The target is a HIT domain-containing protein from Alphaproteobacteria: MPTPTPAYDPNNVFAKILRGEIPAERVCDSKHSFAFYDISPLAPIHVLVIPRGAYTDLHDFLSRASDEEILDFWKLVDKISAEQSLIPSGFRLVSNLGPDGGQEVPHFHVHLLGGRPLGPVLPSNR

The starting binder is an antibody Fv: VH: QVQLQESGPGLVKPSQTLSLTCSFSGFSLTTNGVFVGWIRQPSGKGLEWLAHIYGNDFKSYNPSLKSRLTISKDTSKNQVSLKITSVTAADTAVYFCAHLKIKRNEQTYWGQGTLVTVSS VL: DIQMTQSTSSLSASVGDRVTITCRASQSIKMRLNWYQQKPGKAVKLLIYYADSLQSGVPSRFSGSGSGTDYTLTISSLQQEDFATYFCQQRDYFTFTFGQGTKLEIK

Structure prediction before any mutation:
């Protein structure tokens, strides 16, 4: 049974960045993926990695993207981590899905965070 | 070193068009993650953003002034220009151009400003 | 459009005082707020980004706090060099919006 396709909003900020309609500070890109710096970085290195294809979240990406798209995406993440010198010190990948995950942009993306100690996976109870 | 310098007419009569030029050095608008903006400050008052322009020619304008503003660039001359049509006394201010970064946590660099007075 | 309001246009204080400057947004801005310092004849300087993060090279006596619509800049022990005008700024991908500024004067 095919998984229902979530409605993709082509006017989201990341879709606009991919079309060149609004600026982003580019890190690098590949055939199927694009990477740019987060505008409000939470760490010395804070890179967003996105597929060029219109996928709403991680589930949509893994359910509908081709094997070539999936491989390309993760190879780009690895390339960036190496080029940003994050392999020796370590880094964290975060992808938020849905309201409980705190997803704000409905285009699948992974946060690549590093360049300092990042602390626990979740912040202290507030 | 990043440097910006504003030039303008000094005195403009009401209803005329105010033209300003920002000449800069130490960067190009083709530089990754950089843009140029115009901000003004009336005497003894706060800062008011006017417009900004990116290397890919994306432009953004203050909505309350958009109908009177035109921003443009000449990348080969390292210049950005701003025009304000139909000026009034309310447009009297010091006008700054600024080197800005897409990242919010980066320092900005501002010109010294140029005073424009709108008076009959 | 989002409006930023600094209700106090001028504050008088003495060296060593704790000073708090406030800023209110017309709607929630989700911590997307910066604080800047402007001295006469000097460049505008970023102090605080993302509401509460201290910019590199800024003294630890500066701090930011707030959420939603209400934000504050605090100087814990005022120094001579801190007499300046302070602006809050909301910043998104498309627009800048400044508060009117708060001038901090020597008492």
């Amino acid at each position: 049974m095919p998984t229902p396709t979530p409605a993709y909003d082509p006017n989201n900020v990341f879709a606009k960045i991919l079309r060149g309609e609004i600026p982003a500070e580019r890190v690098c890109d590949s055939k199927h993926s694009f990477a740019f710096y987060d505008i409000s970085p939470l760490a010395p290195i804070h890179v967003l990695v996105i597929p060029r294809g219109a996928y709403t979240d991680l589930h949509d990406f893994l359910s509908r993207a081709s094997d070539e798209e999936i491989l390309d995406f993760w190879k780009l993440v690895d390339k960036i981590s190496a080029e940003q010198s994050l392999i020796p010190s370590g880094f964290r990948l975060v992808s938020n899905l849905g309201p409980d995950g705190g997803q704000e942009v409905p285009h699948f993306h992974v946060h690549l965070l590093g360049g300092r100690p990042l602390g626990p996976v979740l912040p202290s109870n507030r | 070193q990043v440097q910006l310098q504003e030039s303008g007419p000094g005195l403009v009569k009401p209803s005329q068009t105010l033209s300003l030029t920002c000449s800069f050095s130490g960067f190009s608008l083709t530089t990754n993650g950089v843009f140029v903006g115009w901000i003004r400050q009336p005497s003894g008052k706060g800062l008011e953003w006017l417009a900004h322009i990116y290397g890919n020619d994306f432009k953004s304008y203050n909505p309350s002034l958009k109908s009177r503003l035109t921003i443009s660039k000449d990348t080969s001359k390292n210049q950005v220009s701003l025009k304000i049509t139909s000026v009034t006394a309310a447009d009297t201010a010091v006008y700054f151009c600024a080197h800005l970064k897409i990242k919010r946590n980066e320092q900005t660099y501002w010109g010294q400003g140029t005073l424009v007075t709108v008076s009959s | 459009d989002i409006q930023m309001t600094q209700s106090t246009s001028s504050l008088s204080a003495s060296v060593g005082d704790r000073v708090t400057i406030t800023c209110r947004a017309s709607q929630s801005i989700k911590m997307r707020l910066n604080w800047y310092q402007q001295k006469p004849g000097k460049a505008v300087k970023l102090l605080i980004y993302y509401a509460d993060s201290l910019q590199s090279g800024v003294p630890s006596r500066f701090s930011g706090s707030g959420s939603g619509t209400d934000y504050t800049l605090t100087i814990s022990s005022l120094q001579q060099e801190d007499f300046a005008t302070y602006f809050c700024q909301q910043r998104d991908y498309f627009t800048f919006t400044f508060g009117q500024g708060t001038k901090l004067e020597i008492k």

The site is mostly loop, comprising target G20 to R26, I39 to P44 and R116, with Y37 on a strand. It offers nonpolar isoleucines and prolines, backbone groups available for hydrogen bonding, and a few charged side chains. Binder residues are marked heavy or light, and numbering is sequential along each chain. All structures and outcomes here are computed predictions, not measurements. Each step is compared with the working design, the best variant so far.

Should we expect heavy R104->Y with light Y93->L to boost binding? No, expect a steep decline. In the starting design, heavy R104 pairs its backbone with that of target I39 and hydrogen-bonds to target S40, while light Y93 lies against target V13, I17, I22 and I39. The variant cannot be placed reliably on the target. Leucine may cover that nonpolar patch less well than an aromatic ring, but either edit could be responsible.

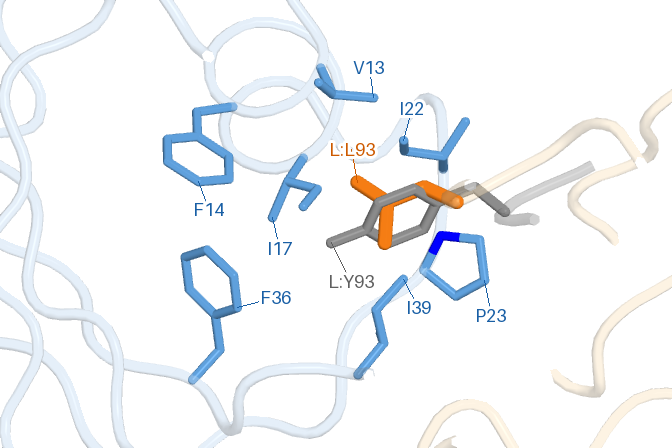
Light Y93->L is shown with the old side chain gray, the new one orange, and target residues including V13, I17, I22 and I39 blue. Throughout, dashed lines are the polar contacts of just the one model drawn; the text follows the consensus of the predictions, so the two can differ.

Is the variant with heavy K101->R and light R32->N predicted to bind more tightly than the working design? Yes, more tightly, and both edits carry forward. Heavy K101 has no steady partner, whereas arginine there forms a salt bridge with target E25. Light R32 only grazes target E104, whereas the shorter asparagine rests against target S40 and hydrogen-bonds to it.

The neighbors adjust too. Heavy K103 trades its salt bridge with target E25 for a backbone hydrogen bond, heavy R104 lets go of target I39, and light Y50 reaches target P41. The new contacts apparently outweigh the lost ones, though neither edit can be credited alone.

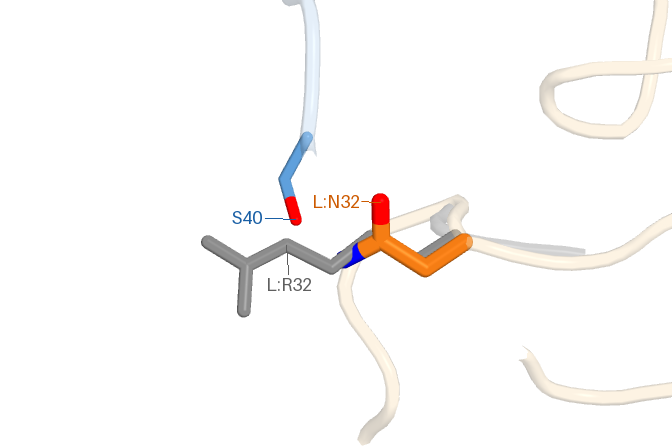
Light R32->N is shown beside target S40.

Is predicted binding preserved, improved or reduced following heavy N32->V and light D52->N? Sharply reduced. Heavy N32, in CDR-H1, touches target E25 and R26 and hydrogen-bonds to the latter's backbone, while light D52 has no steady contact. The variant has no dependable bound structure. Valine's side chain cannot hydrogen-bond, which makes the heavy edit the likelier cause.

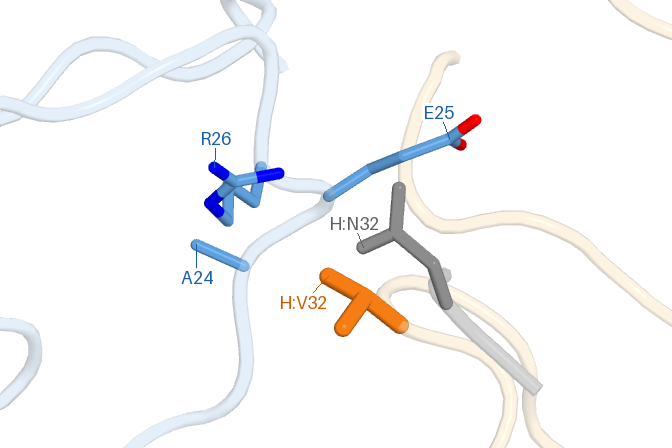
Heavy N32->V is overlaid on the earlier pose with target A24, E25 and R26.

Should we expect a boost from light N32->Q and light Y50->W? No, a decline is likely. Light N32 hydrogen-bonds to target S40, and light Y50 lies along target P41 and L42, bonding to the proline's backbone. Where the replacements sit is uncertain. Both resemble the originals chemically but are larger, so the fit against this loop may depend on size.

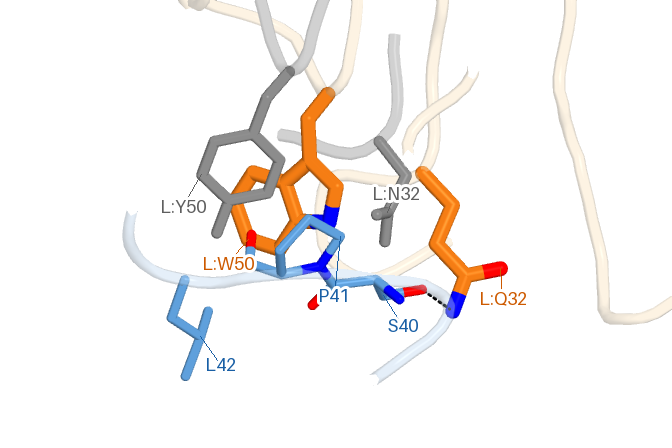
Light Y50->W and light N32->Q appear with target S40, P41 and L42.

Does the variant with heavy Y54->F and heavy R104->I bind more tightly in the prediction? Yes, far more tightly, and it becomes the working design. At heavy 54, the ring still rests on target P23 without its hydroxyl. Heavy R104, in CDR-H3, by now only brushes target P41, and isoleucine settles against it. Nonpolar side chains plausibly suit both proline rings, although the share due to each edit is unknown.

Elsewhere, heavy K103 gains a hydrogen bond to target Y37, light Y50 reaches target P44, and light D52 forms a salt bridge with target R116. Light Y93 loses touch with target I22.

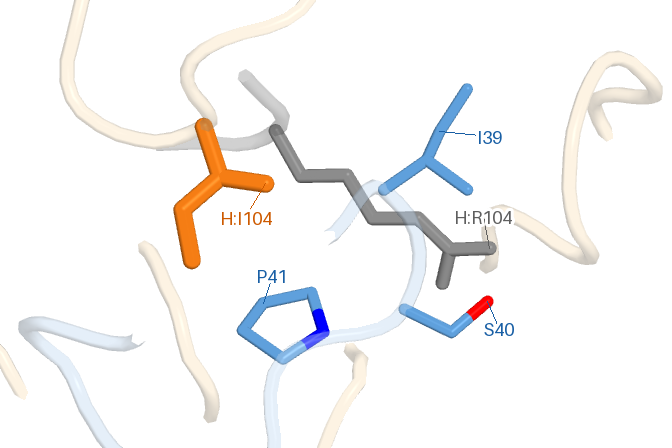
Heavy R104->I is shown with target I39, S40 and P41.

Do heavy R101->G and heavy I102->G preserve, improve or reduce modelled binding? They reduce it greatly. Heavy R101 supplies the salt bridge to target E25, and heavy I102 sits among target P23, A24, E25 and I39, spanning both loop segments. No convincing complex emerges for the variant. Glycines remove both side chains and probably make CDR-H3 more flexible as well.

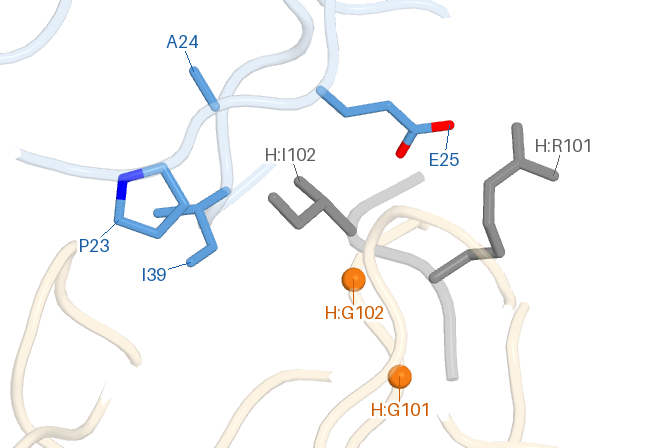
Heavy R101->G and heavy I102->G appear with target P23, A24, E25 and I39.

Are heavy N56->K and light Y93->I likely to boost binding? No, expect a large decline. Heavy N56 hydrogen-bonds to the backbone of target G20, and light Y93 leans on target I39. The new contacts cannot be read with confidence. Lysine may be too long to reproduce the bond, and branched isoleucine may fill the space of a flat ring poorly.

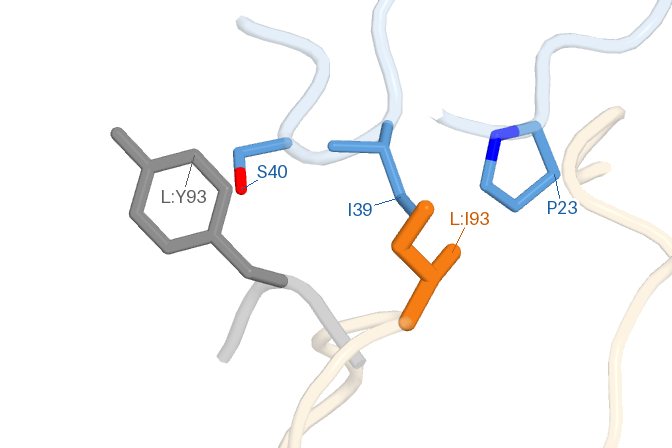
Light Y93->I is overlaid on the earlier pose with target P23, I39 and S40.

Is the variant with heavy I104->N and light K30->D expected to bind more tightly? No, much less tightly. Heavy I104 lies against target P41, while light K30 only skims target P41 and L42. The variant's placement is unresolved. A polar amide is plausibly a poorer partner for proline than isoleucine is, but the charge reversal at light 30 could also matter.

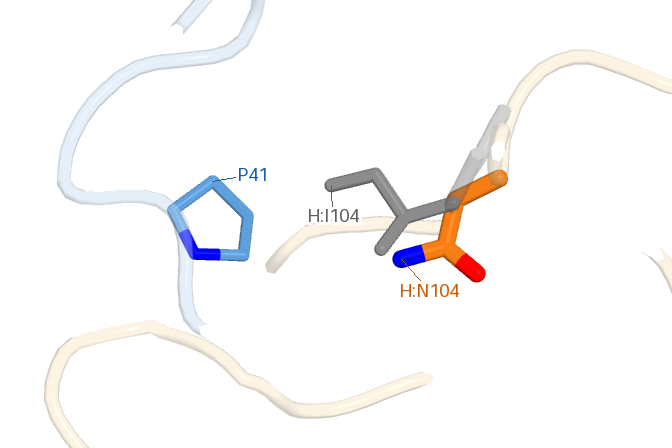
Heavy I104->N is overlaid on the earlier pose beside target P41.

Is computed binding preserved, improved or reduced following heavy E106->T? Improved, and the edit joins the working design. Neither glutamate nor threonine at this CDR-H3 position touches the target steadily, so the contacts do not explain the gain. An indirect effect on loop shape or charge is possible.

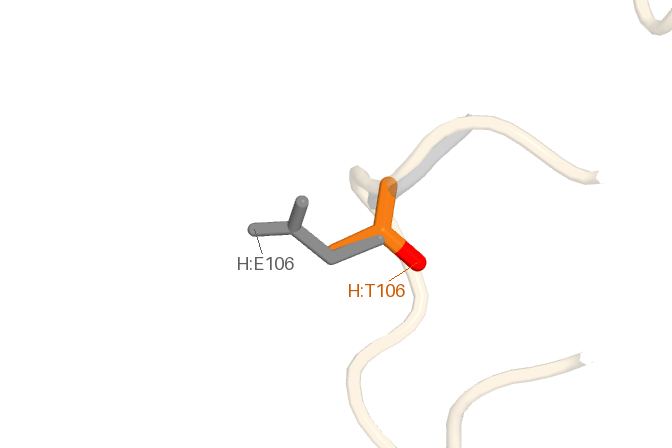
Heavy E106->T is shown with no target residue close enough to draw.

Should we expect heavy F54->K with heavy R101->A to boost binding? No, expect a severe decline. Heavy F54, in CDR-H2, covers target P23, and heavy R101 pairs with target E25. The variant yields no trustworthy structure of the complex. Alanine cannot form a salt bridge, and charged lysine probably suits proline less well than a ring does.

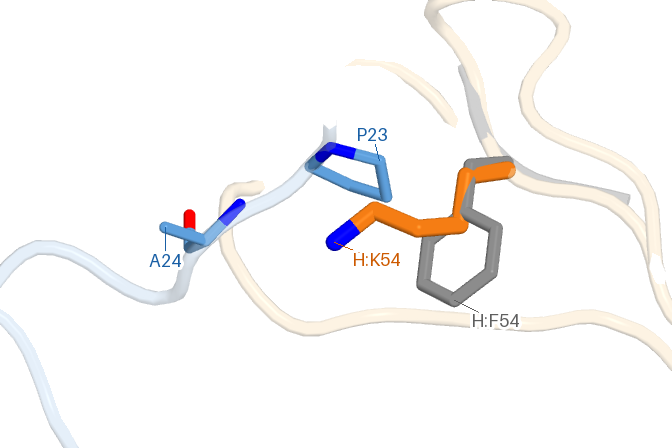
Heavy F54->K is overlaid on the earlier pose with target P23 and A24.

Is the variant with heavy N32->D and light N32->R predicted to bind more tightly? No, less tightly. Heavy D32 gains a salt bridge with target R26 but gives up asparagine's packing and its hydrogen bond to that residue's backbone. Light N32 now bonds to the backbone of target P41, and arginine keeps that bond while adding contact with target S40 and P41.

Although heavy I104 reaches target P44, heavy I102 loses target P23 and heavy K103 loses its bond to target Y37. The new contacts seem not to repay the disturbance around them.

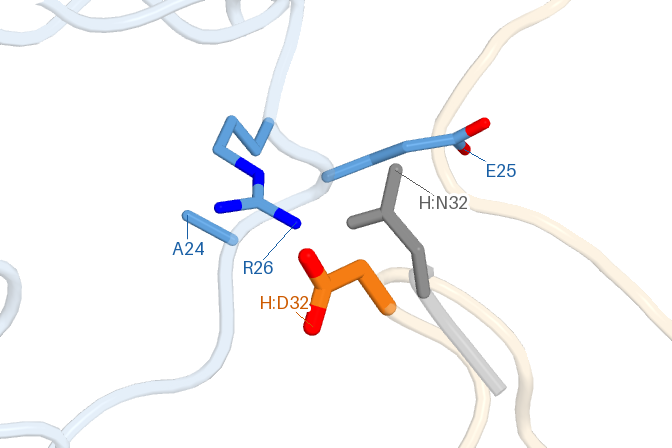
Heavy N32->D is shown with target A24, E25 and R26.

Is modelled binding preserved, improved or reduced following light F94->R? Reduced. Light F94, in CDR-L3, nestles among target I22, P23 and I39, whereas arginine hardly reaches the two isoleucines. Its charge probably suits this nonpolar patch poorly. Heavy I102 gains a backbone hydrogen bond to target E25 but slips off target I39, and heavy N32 stops resting on target E25.

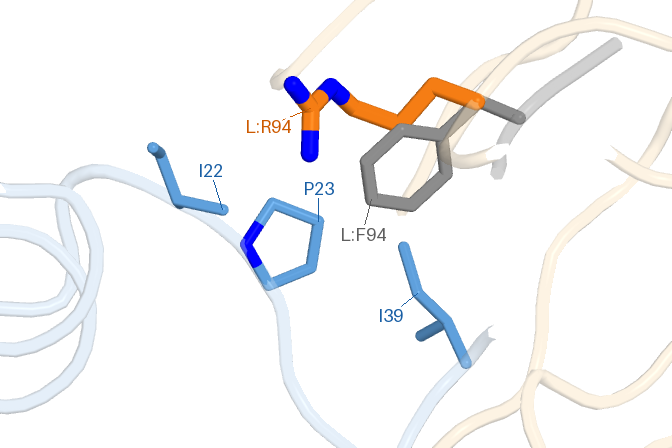
Light F94->R is shown with target I22, P23 and I39.

Should we expect a boost from heavy K103->V and light N32->P? No, expect a large decline. Heavy K103 lies against target Y37 and hydrogen-bonds to it, with its backbone bonded to target E25. Light N32, in CDR-L1, bonds to the backbone of target P41. How the variant meets the target is unclear, but neither new side chain can hydrogen-bond, and proline may distort its loop.

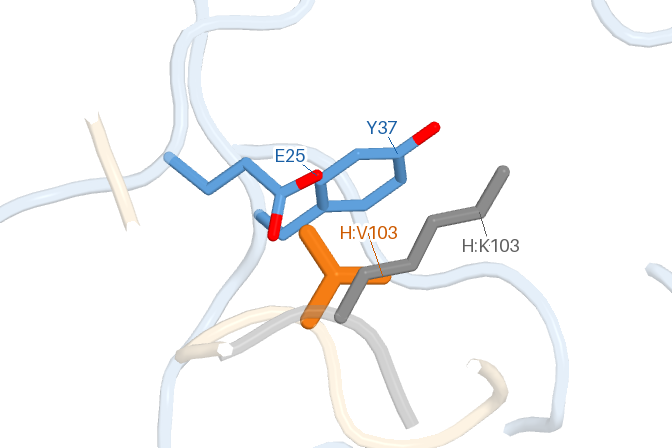
Heavy K103->V is overlaid on the earlier pose with target E25 and Y37.

Is the variant with heavy R101->K and light F94->S computed to bind more tightly? No, far less tightly. Lysine at heavy 101 keeps the salt bridge with target E25 here, while serine at light 94 loses the ring's contacts with target I22, P23 and I39. That points to the uncovered nonpolar patch, although the heavy edit may contribute.

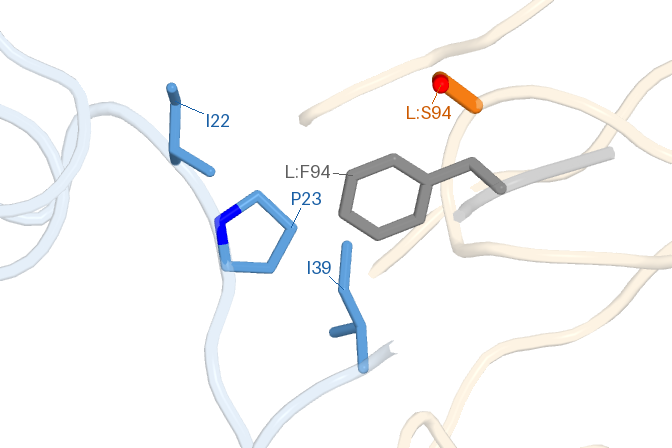
Light F94->S is shown with target I22, P23 and I39.

The best design overall carries heavy Y54->F, K101->R, R104->I and E106->T with light R32->N. It has a confidently modelled interface and is predicted to bind far better than the start: VH: QVQLQESGPGLVKPSQTLSLTCSFSGFSLTTNGVFVGWIRQPSGKGLEWLAHIFGNDFKSYNPSLKSRLTISKDTSKNQVSLKITSVTAADTAVYFCAHLRIKINTQTYWGQGTLVTVSS VL: DIQMTQSTSSLSASVGDRVTITCRASQSIKMNLNWYQQKPGKAVKLLIYYADSLQSGVPSRFSGSGSGTDYTLTISSLQQEDFATYFCQQRDYFTFTFGQGTKLEIK

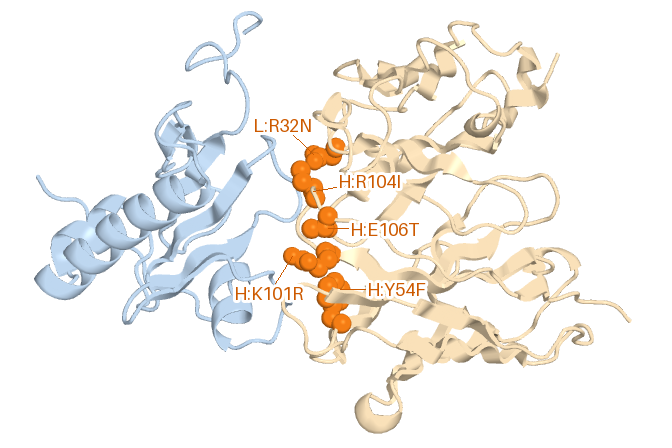
The whole complex shows the target pale blue, the binder pale orange, and side chains that differ from the start as orange spheres.

The predictions favor nonpolar cover for this target's prolines and isoleucines. Aromatic rings at heavy 54, heavy 58, light 93 and light 94 join heavy I102 over target I22, P23 and I39, while heavy I104 meets target P41 and light Y50 follows target P41 to P44.

Around these, they favor asparagines at heavy 32, heavy 56 and light 32 for bonds to the target's backbone. Heavy R101 pairs with target E25, heavy K103 with target Y37, and light D52 with target R116. Threonine is preferred to glutamate at heavy 106, for no evident reason in the contacts.

They disfavor replacing the rings with charged or smaller side chains, putting glycines at heavy 101 and 102, and enlarging light 32 and 50. Most of this evidence comes from paired edits, and only the preferences at heavy 106 and light 94 are tested alone.